The target is a VapC family toxin of a type II toxin-antitoxin system from Deinococcus.

Target sequence: MSNLVIVDSDVWSEGFRKVQGEPTPHLLMLRQLVTEGRVQMLGCIRQEVLQGLKSAATFERIRDQLQAFPDVALTERDYERAAKFFNLCRSKGIQGSSTDFLICASSVSYGLPVLTKDKDFDLYAQHLPLQLVKV

Starting antibody Fv, numbered sequentially along each chain: VH: EVQLVQSGGDLVQPGGSLRLSCAVSGFTLSKYMITWVRQAPGRGLEWVSLIVIFDYTLYADSVKGRFTISRDNSKNTLYLQMNSLRVEDTAVYYCARNSGGLSRAGPFQYWGQGTLVTVSS VL: DIQMTQSPSALSASVGDRVTITCQASQDLSNFLNWYQQKPGKAPKLLIYDASNLQTGVPSRFSGGGSGTDFTFTISSLQPEDIATYYCHQIRNNKVTFGQGTKVELK

This is the structural model for those sequences.
Amino acid sequence: MSNLVIVDSDVWSEGFRKVQGEPTPHLLMLRQLVTEGRVQMLGCIRQEVLQGLKSAATFERIRDQLQAFPDVALTERDYERAAKFFNLCRSKGIQGSSTDFLICASSVSYGLPVLTKDKDFDLYAQHLPLQLVKV
Amino acid sequence: EVQLVQSGGDLVQPGGSLRLSCAVSGFTLSKYMITWVRQAPGRGLEWVSLIVIFDYTLYADSVKGRFTISRDNSKNTLYLQMNSLRVEDTAVYYCARNSGGLSRAGPFQYWGQGTLVTVSS
Amino acid sequence: DIQMTQSPSALSASVGDRVTITCQASQDLSNFLNWYQQKPGKAPKLLIYDASNLQTGVPSRFSGGGSGTDFTFTISSLQPEDIATYYCHQIRNNKVTFGQGTKVELK
């Protein structure tokens, strides 16, 4: 049984920012997951973390740290599942990004919960067999 | 080839300070969990401190407030600054790196050779 | 804090014997338990990670098992070079703990 957790980009981005107060419960959980070796990275999350960085020096530094966490490969079926999840949520009036539904599809395909600060995932979980980490 | 080469062990009086160094090669220091583990003469292994991504640090309760782990990525060197040393801090100190198997923090696969710290009056 | 208790603290065995060491944790570790070998004057060597996975280059006579709070480490046929102290190890809930060690000696 897997004990891995998918960590959304908003939590990663908090971890890389300079401290501006108390860490959120999400960042505390990410730190614990890292020390326990329980983080599963996805290519789309890696992209979101890195594409938000404006300087080349910062990009390289954070890219190097994220290399500690290999992606799991997505299959054609995973992308198709993401599309089904997108359409299902849209039919319920719930909008989300393509990245959000790749995360949802990956979570379901691998049986891994998602740690995220994004409340939209609470909405997705109402209609998808998505597991969310409670912080 | 992954190597961790330690230095800085010495004889120090109680209340003194000492800085241990662990020079690494064969990997990028910032990508890994790096730890200090100590072993008092004739005793078992005792974890001291670790540093991971985000420069997040953890300490054993016995050293919290007295020891500081840090790293200088430009010099590929991990440090342990030890202040307010006590006789019970006498040990061989090892630095170690996790395996880098990415979801396997904690299995310390690569170890330095150890360096002796003696605290006595 | 997580307490780690190894049993026995020491044992003597003959070459060829099956050796079993246990490690009991005060709380659920799932499979997050590792085993190390340490010979006198040397740094520890990782043998088993995540309860049952054999580290690359480690002889197949070494194995590990268990989950939750109860873990075992086995040498199926003791060799002279296996004389060492063995440690279980965990990292959970921002705590790192080693067991107290089990010294294995030749009879």

All structures and binding effects described here are predictions, and none has been measured.

## Variant 1

Heavy phenylalanine 54 to leucine, light arginine 92 to lysine and light asparagine 94 to leucine together send computed binding sharply down. The model cannot place this variant reliably, so only the old contacts are known. Heavy Phe54, in CDR-H2, lies against target Trp12, Gly15, Phe16 and Leu30, a largely nonpolar patch that leucine may fill less well. In CDR-L3, light Arg92 forms a salt bridge with target Glu36, and light Asn94 hydrogen-bonds to target Thr35, which a leucine side chain cannot do.

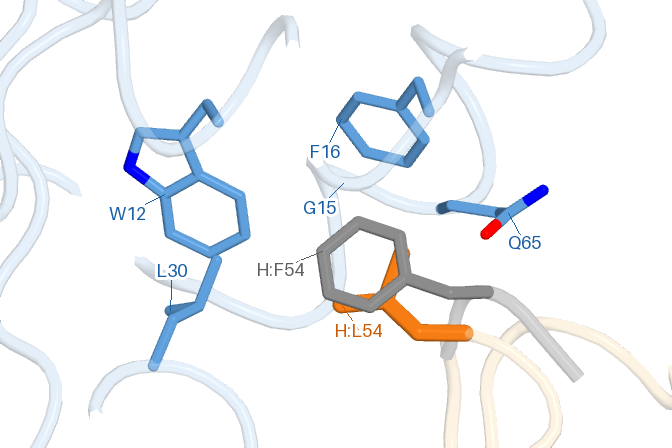
Heavy phenylalanine 54 to leucine by target Trp12, Gly15, Phe16 and Leu30, with the old side chain gray, the new one orange and target residues blue. These views use one predicted model apiece and draw its polar contacts as dashes; the text goes by what most predictions agree on, which may be fewer bonds.

## Variant 2

With heavy serine 30 to asparagine, heavy tyrosine 56 to asparagine and light isoleucine 91 to valine, the design underperforms in silico. Heavy Tyr56 spans target Arg31 and Thr35, whereas the shorter asparagine reaches only Arg31. The other two positions keep their contacts, but heavy Val52 also loses target Thr35, so thinner packing there may be the cost.

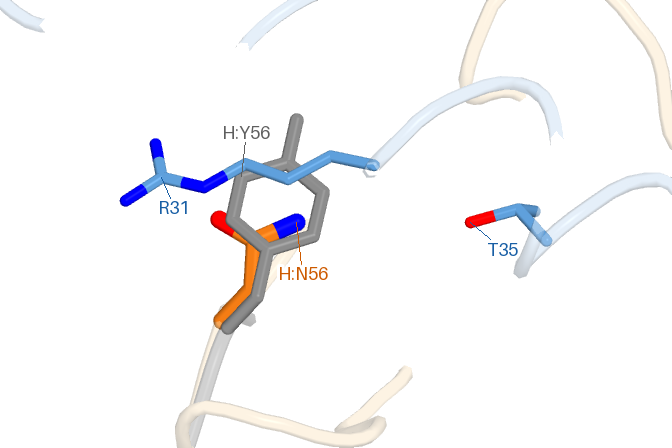
Heavy tyrosine 56 to asparagine, with target Arg31 and Thr35.

## Variant 3

Heavy lysine 31 to arginine, isoleucine 53 to valine and asparagine 98 to glutamine make a design that is superior by the score. It becomes the running best, and all three mutations carry forward.

In CDR-H1, heavy Arg31 keeps lysine's hydrogen bond to target Gln67 and adds both a salt bridge and a hydrogen bond to the backbone at target Asp64. Arginine's broad charged group suits several partners at once and plausibly explains the gain, though it is not tested alone. Heavy Val53 retains target Phe16, Val34 and Gln65 but gives up Phe69, while heavy 98 has no lasting contact before or after.

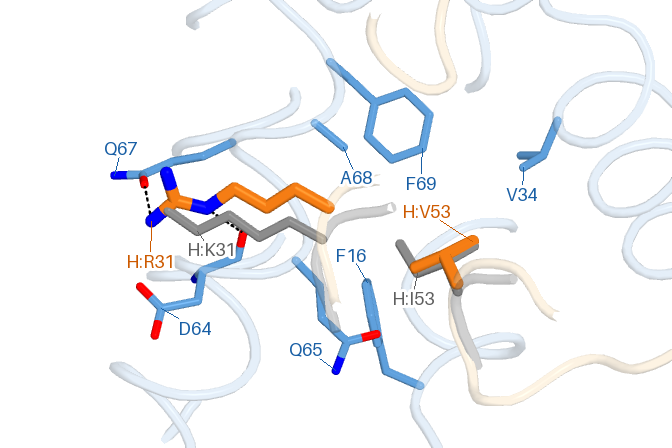
Heavy lysine 31 to arginine and isoleucine 53 to valine, with target Phe16, Val34, Asp64, Gln65, Gln67 and Phe69.

## Variant 4

Combining heavy arginine 31 to lysine, heavy tyrosine 56 to asparagine and light asparagine 31 to leucine is predicted to be very harmful. Heavy Lys31 still touches target Asp64 but loses both polar links to it, a likely contributor. Heavy Asn56 stays against target Arg31, and light Leu31 loses only a faint contact with target Asn3.

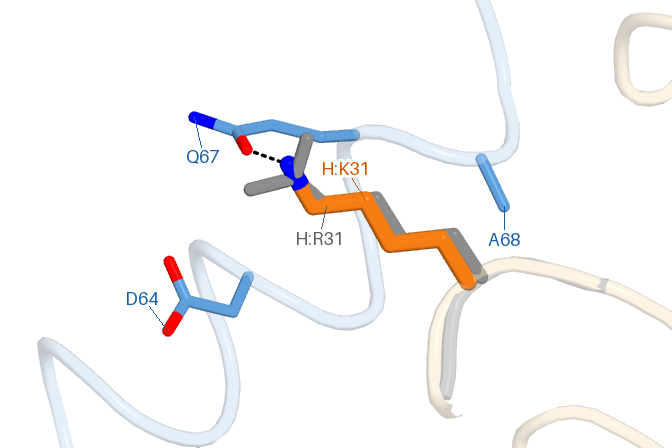
Heavy arginine 31 to lysine, with target Asp64, Gln67 and Ala68.

## Variant 5

The mutations are heavy valine 52 to arginine and, on the light chain, isoleucine 91 to histidine, arginine 92 to tyrosine and asparagine 94 to tyrosine. By the model, the result is far less likely to bind, and its placement is uncertain. The original residues sit against target Val34, Thr35, Glu36 and Gln32, respectively. Bulky replacements may crowd this helix, and tyrosine cannot supply the salt bridge to Glu36.

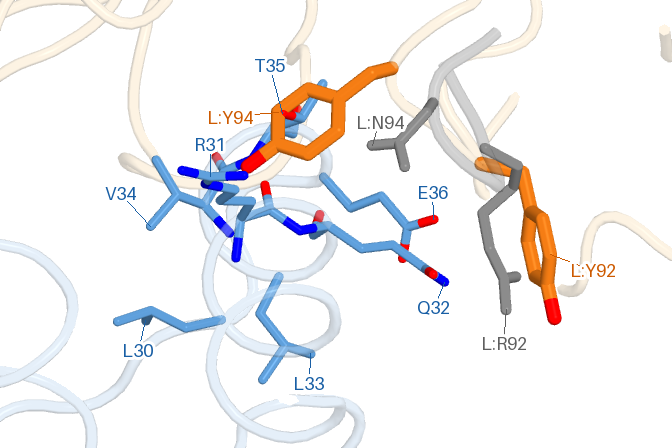
Light arginine 92 to tyrosine and asparagine 94 to tyrosine, overlaid on the earlier pose, with target residues Leu30 to Glu36.

## Variant 6

After heavy phenylalanine 54 to valine, heavy leucine 102 to isoleucine and light isoleucine 91 to aspartate, computed binding goes far down. No dependable pose emerges. Valine may be too short for the patch around target Trp12, and aspartate brings a negative charge to a packing site on target Thr35, next to acidic Glu36. Isoleucine's branching might also disturb heavy 102, in CDR-H3, where leucine contacts target Val34, Ala68 and Phe69.

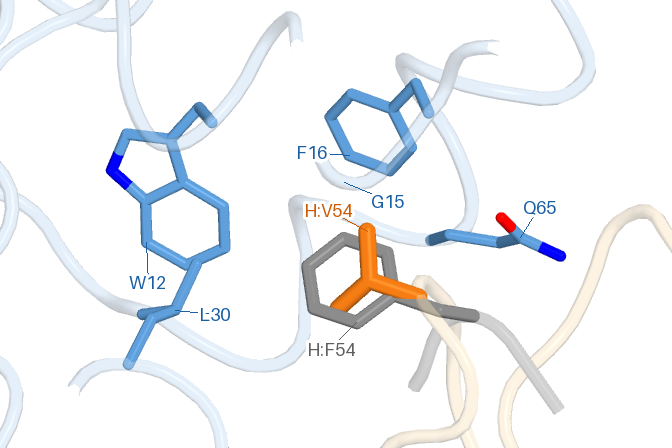
Heavy phenylalanine 54 to valine, with target Trp12, Gly15, Phe16 and Leu30.

## Variant 7

Heavy valine 52 to threonine, phenylalanine 54 to methionine, serine 103 to glycine and glycine 106 to valine yield a variant that outperforms the running best in silico. It takes over, with all four mutations kept.

Heavy Met54 covers the same target residues as phenylalanine, suggesting that a long, flexible nonpolar chain can replace the ring. A backbone hydrogen bond to target Gln65 shifts from heavy 54 to Val53, and heavy Thr52 keeps target Val34. In CDR-H3, heavy Gly103 gives up target Phe69, while heavy Val106 rests on target Glu36, which glycine only grazed. That added packing may help, but no mutation can be credited alone.

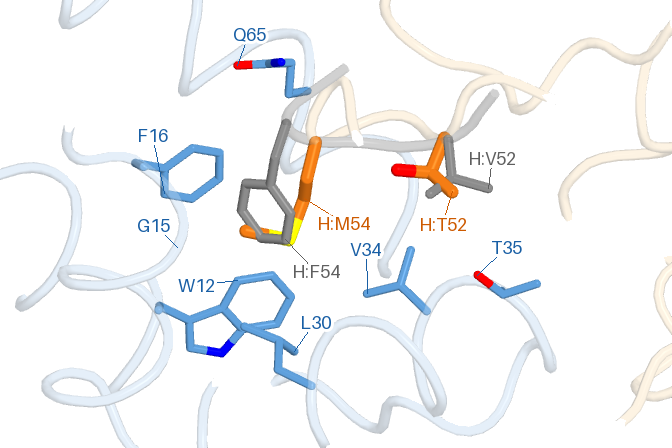
Heavy phenylalanine 54 to methionine and valine 52 to threonine, with target Trp12, Gly15, Phe16, Leu30, Val34 and Thr35.

## Variant 8

Heavy tyrosine 56 to arginine joins light isoleucine 91 to valine, asparagine 93 to glutamine and asparagine 94 to aspartate. The design is far inferior by the score. Heavy Arg56 puts a positive charge beside target Arg31, so repulsion is a reasonable suspect. The light-chain contacts change little, though heavy Thr52 slips off target Val34.

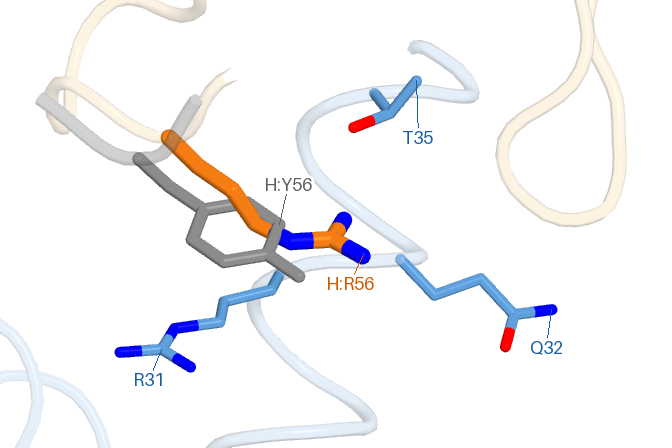
Heavy tyrosine 56 to arginine, with target Arg31, Gln32 and Thr35.

## Variant 9

With heavy arginine 31 to lysine, heavy aspartate 55 to tyrosine, light phenylalanine 32 to tyrosine and light arginine 92 to isoleucine, computed binding goes down steeply. The salt bridges to target Asp64 and Glu36 both disappear. Light Tyr32, in CDR-L1, gains hydrogen bonds to target Asn3, apparently too little to compensate. Heavy 55 remains peripheral.

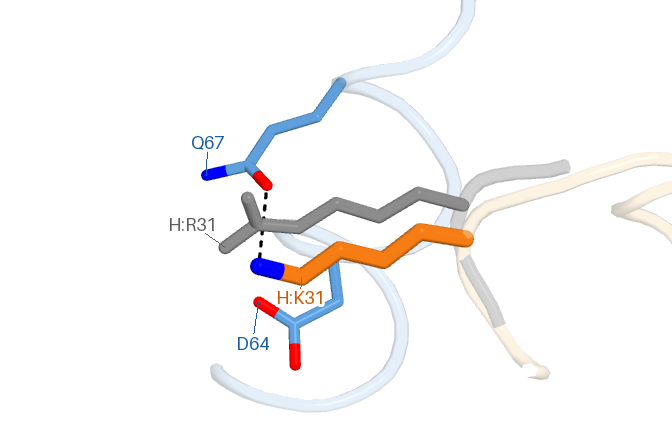
Heavy arginine 31 to lysine, with target Asp64 and Gln67.

## Variant 10

Heavy arginine 31 to lysine, heavy leucine 58 to phenylalanine and light isoleucine 91 to methionine leave the antibody much less likely to bind, by the model. Heavy Phe58 and light Met91 both keep target Thr35, and the ring also reaches target Arg31. Heavy Lys31, however, loses target Asp64 entirely, again pointing to the value of that salt bridge.

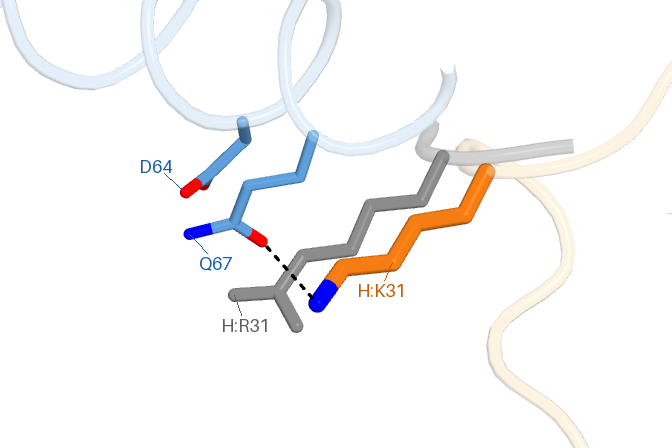
Heavy arginine 31 to lysine, beside target Asp64 and Gln67.

## Variant 11

The set of heavy serine 30 to glycine, heavy aspartate 55 to serine and light phenylalanine 32 to glutamate underperforms badly in silico. Both heavy positions were only marginal contacts. Light Glu32 merely brushes target Asn3, where the ring had packed. Packing on target Leu4, Glu36 and Asp64 also recedes, suggesting a wider loosening.

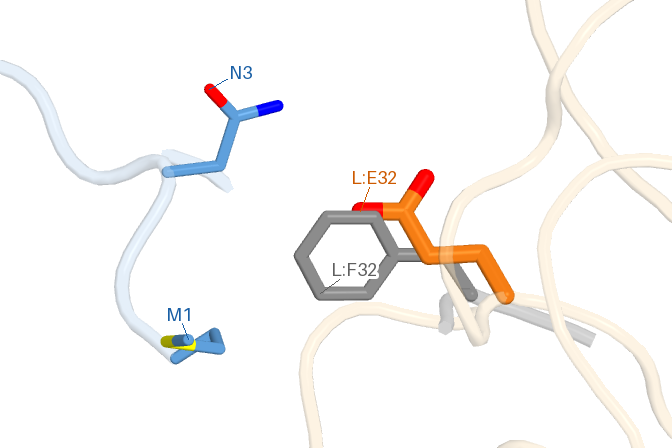
Light phenylalanine 32 to glutamate, with target Met1 and Asn3.

## Variant 12

Together, heavy serine 30 to asparagine, heavy leucine 50 to tryptophan and light phenylalanine 32 to arginine are predicted to be strongly harmful. Light Arg32 leaves target Asn3 to hydrogen-bond with the backbone of target Glu36, and heavy Asn30 stays marginal. Heavy Trp50 keeps target Thr35, but heavy Thr52, heavy Leu58 and light Ile91 lose their packing on Val34 or Thr35. The large ring may push them away, at a cost that new hydrogen bonds from CDR-L3 do not repay.

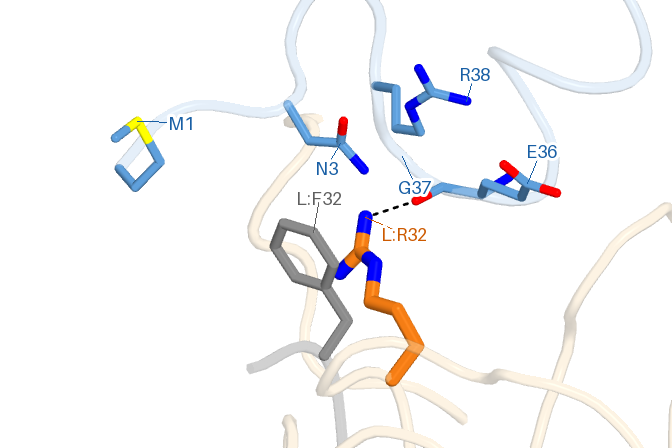
Light phenylalanine 32 to arginine, with target Met1, Asn3, Glu36, Gly37 and Arg38.

## Variant 13

Heavy arginine 31 to leucine, heavy methionine 54 to serine and light asparagine 94 to lysine give a design that is greatly inferior by the score. Its pose is unresolved. Leucine cannot pair with target Asp64, and small, polar serine probably leaves the Trp12 patch uncovered. Light Asn94 had only slight contacts to lose.

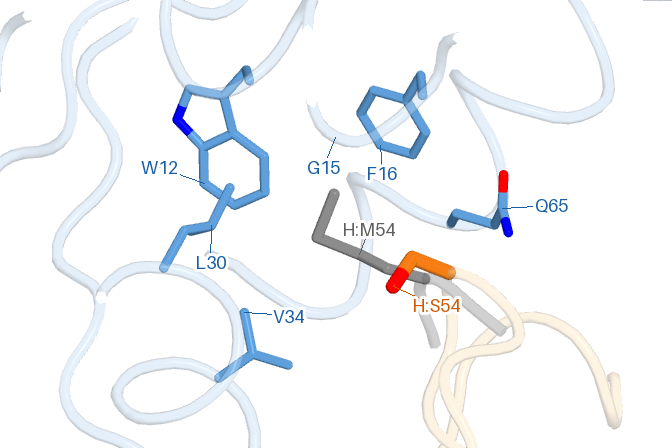
Heavy methionine 54 to serine, overlaid on the earlier pose, with target Trp12, Gly15, Phe16 and Leu30.

## Variant 14

With heavy arginine 31 to asparagine, threonine 52 to phenylalanine and arginine 104 to tyrosine, computed binding goes a long way down. The model settles on no trustworthy arrangement. Asparagine lacks the charge for target Asp64, phenylalanine may be too large beside target Val34, and tyrosine replaces a side chain that rested on target Leu4.

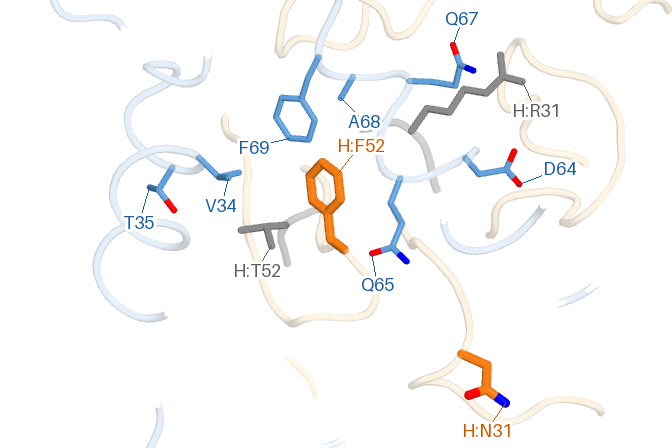
Heavy threonine 52 to phenylalanine and arginine 31 to asparagine, with target Val34, Thr35, Asp64 and Gln67.

## What the predictions favor

Variant 7 is the best overall and far outperforms the start in silico. It carries the heavy-chain mutations of variants 3 and 7, with the light chain unchanged.

Final sequence: VH: EVQLVQSGGDLVQPGGSLRLSCAVSGFTLSRYMITWVRQAPGRGLEWVSLITVMDYTLYADSVKGRFTISRDNSKNTLYLQMNSLRVEDTAVYYCARQSGGLGRAVPFQYWGQGTLVTVSS VL: DIQMTQSPSALSASVGDRVTITCQASQDLSNFLNWYQQKPGKAPKLLIYDASNLQTGVPSRFSGGGSGTDFTFTISSLQPEDIATYYCHQIRNNKVTFGQGTKVELK

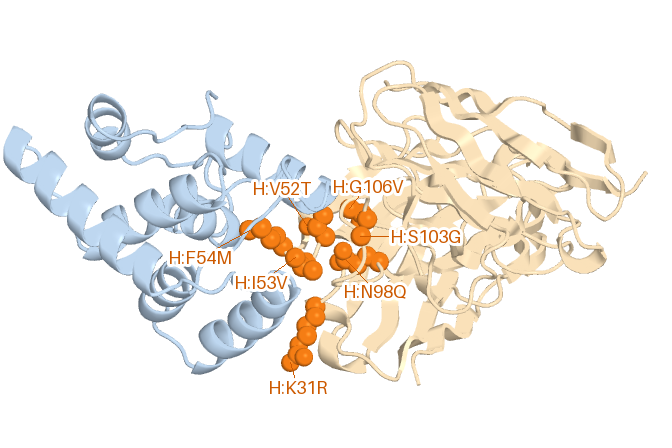
The final complex, with the target pale blue, the binder pale orange and side chains that differ from the start as orange spheres.

Because mutations always come in groups, each preference is an inference. The predictions favor arginine at heavy 31 and light 92, paired with target Asp64 and Glu36, and methionine or phenylalanine at heavy 54, covering target Trp12, Gly15, Phe16 and Leu30. Around target Val34 and Thr35, they favor modest, uncharged side chains: heavy Leu50, Thr52 and Leu58, and light Ile91, with heavy Val106 on neighboring Glu36. Aromatic rings suit heavy 56, against target Arg31, and light 32, against target Asn3.

They disfavor giving up either salt bridge, even with lysine in arginine's place, and shortening heavy 54. Bulk at heavy 50 or 52, charge at light 32 and a positive side chain facing target Arg31 also look best avoided.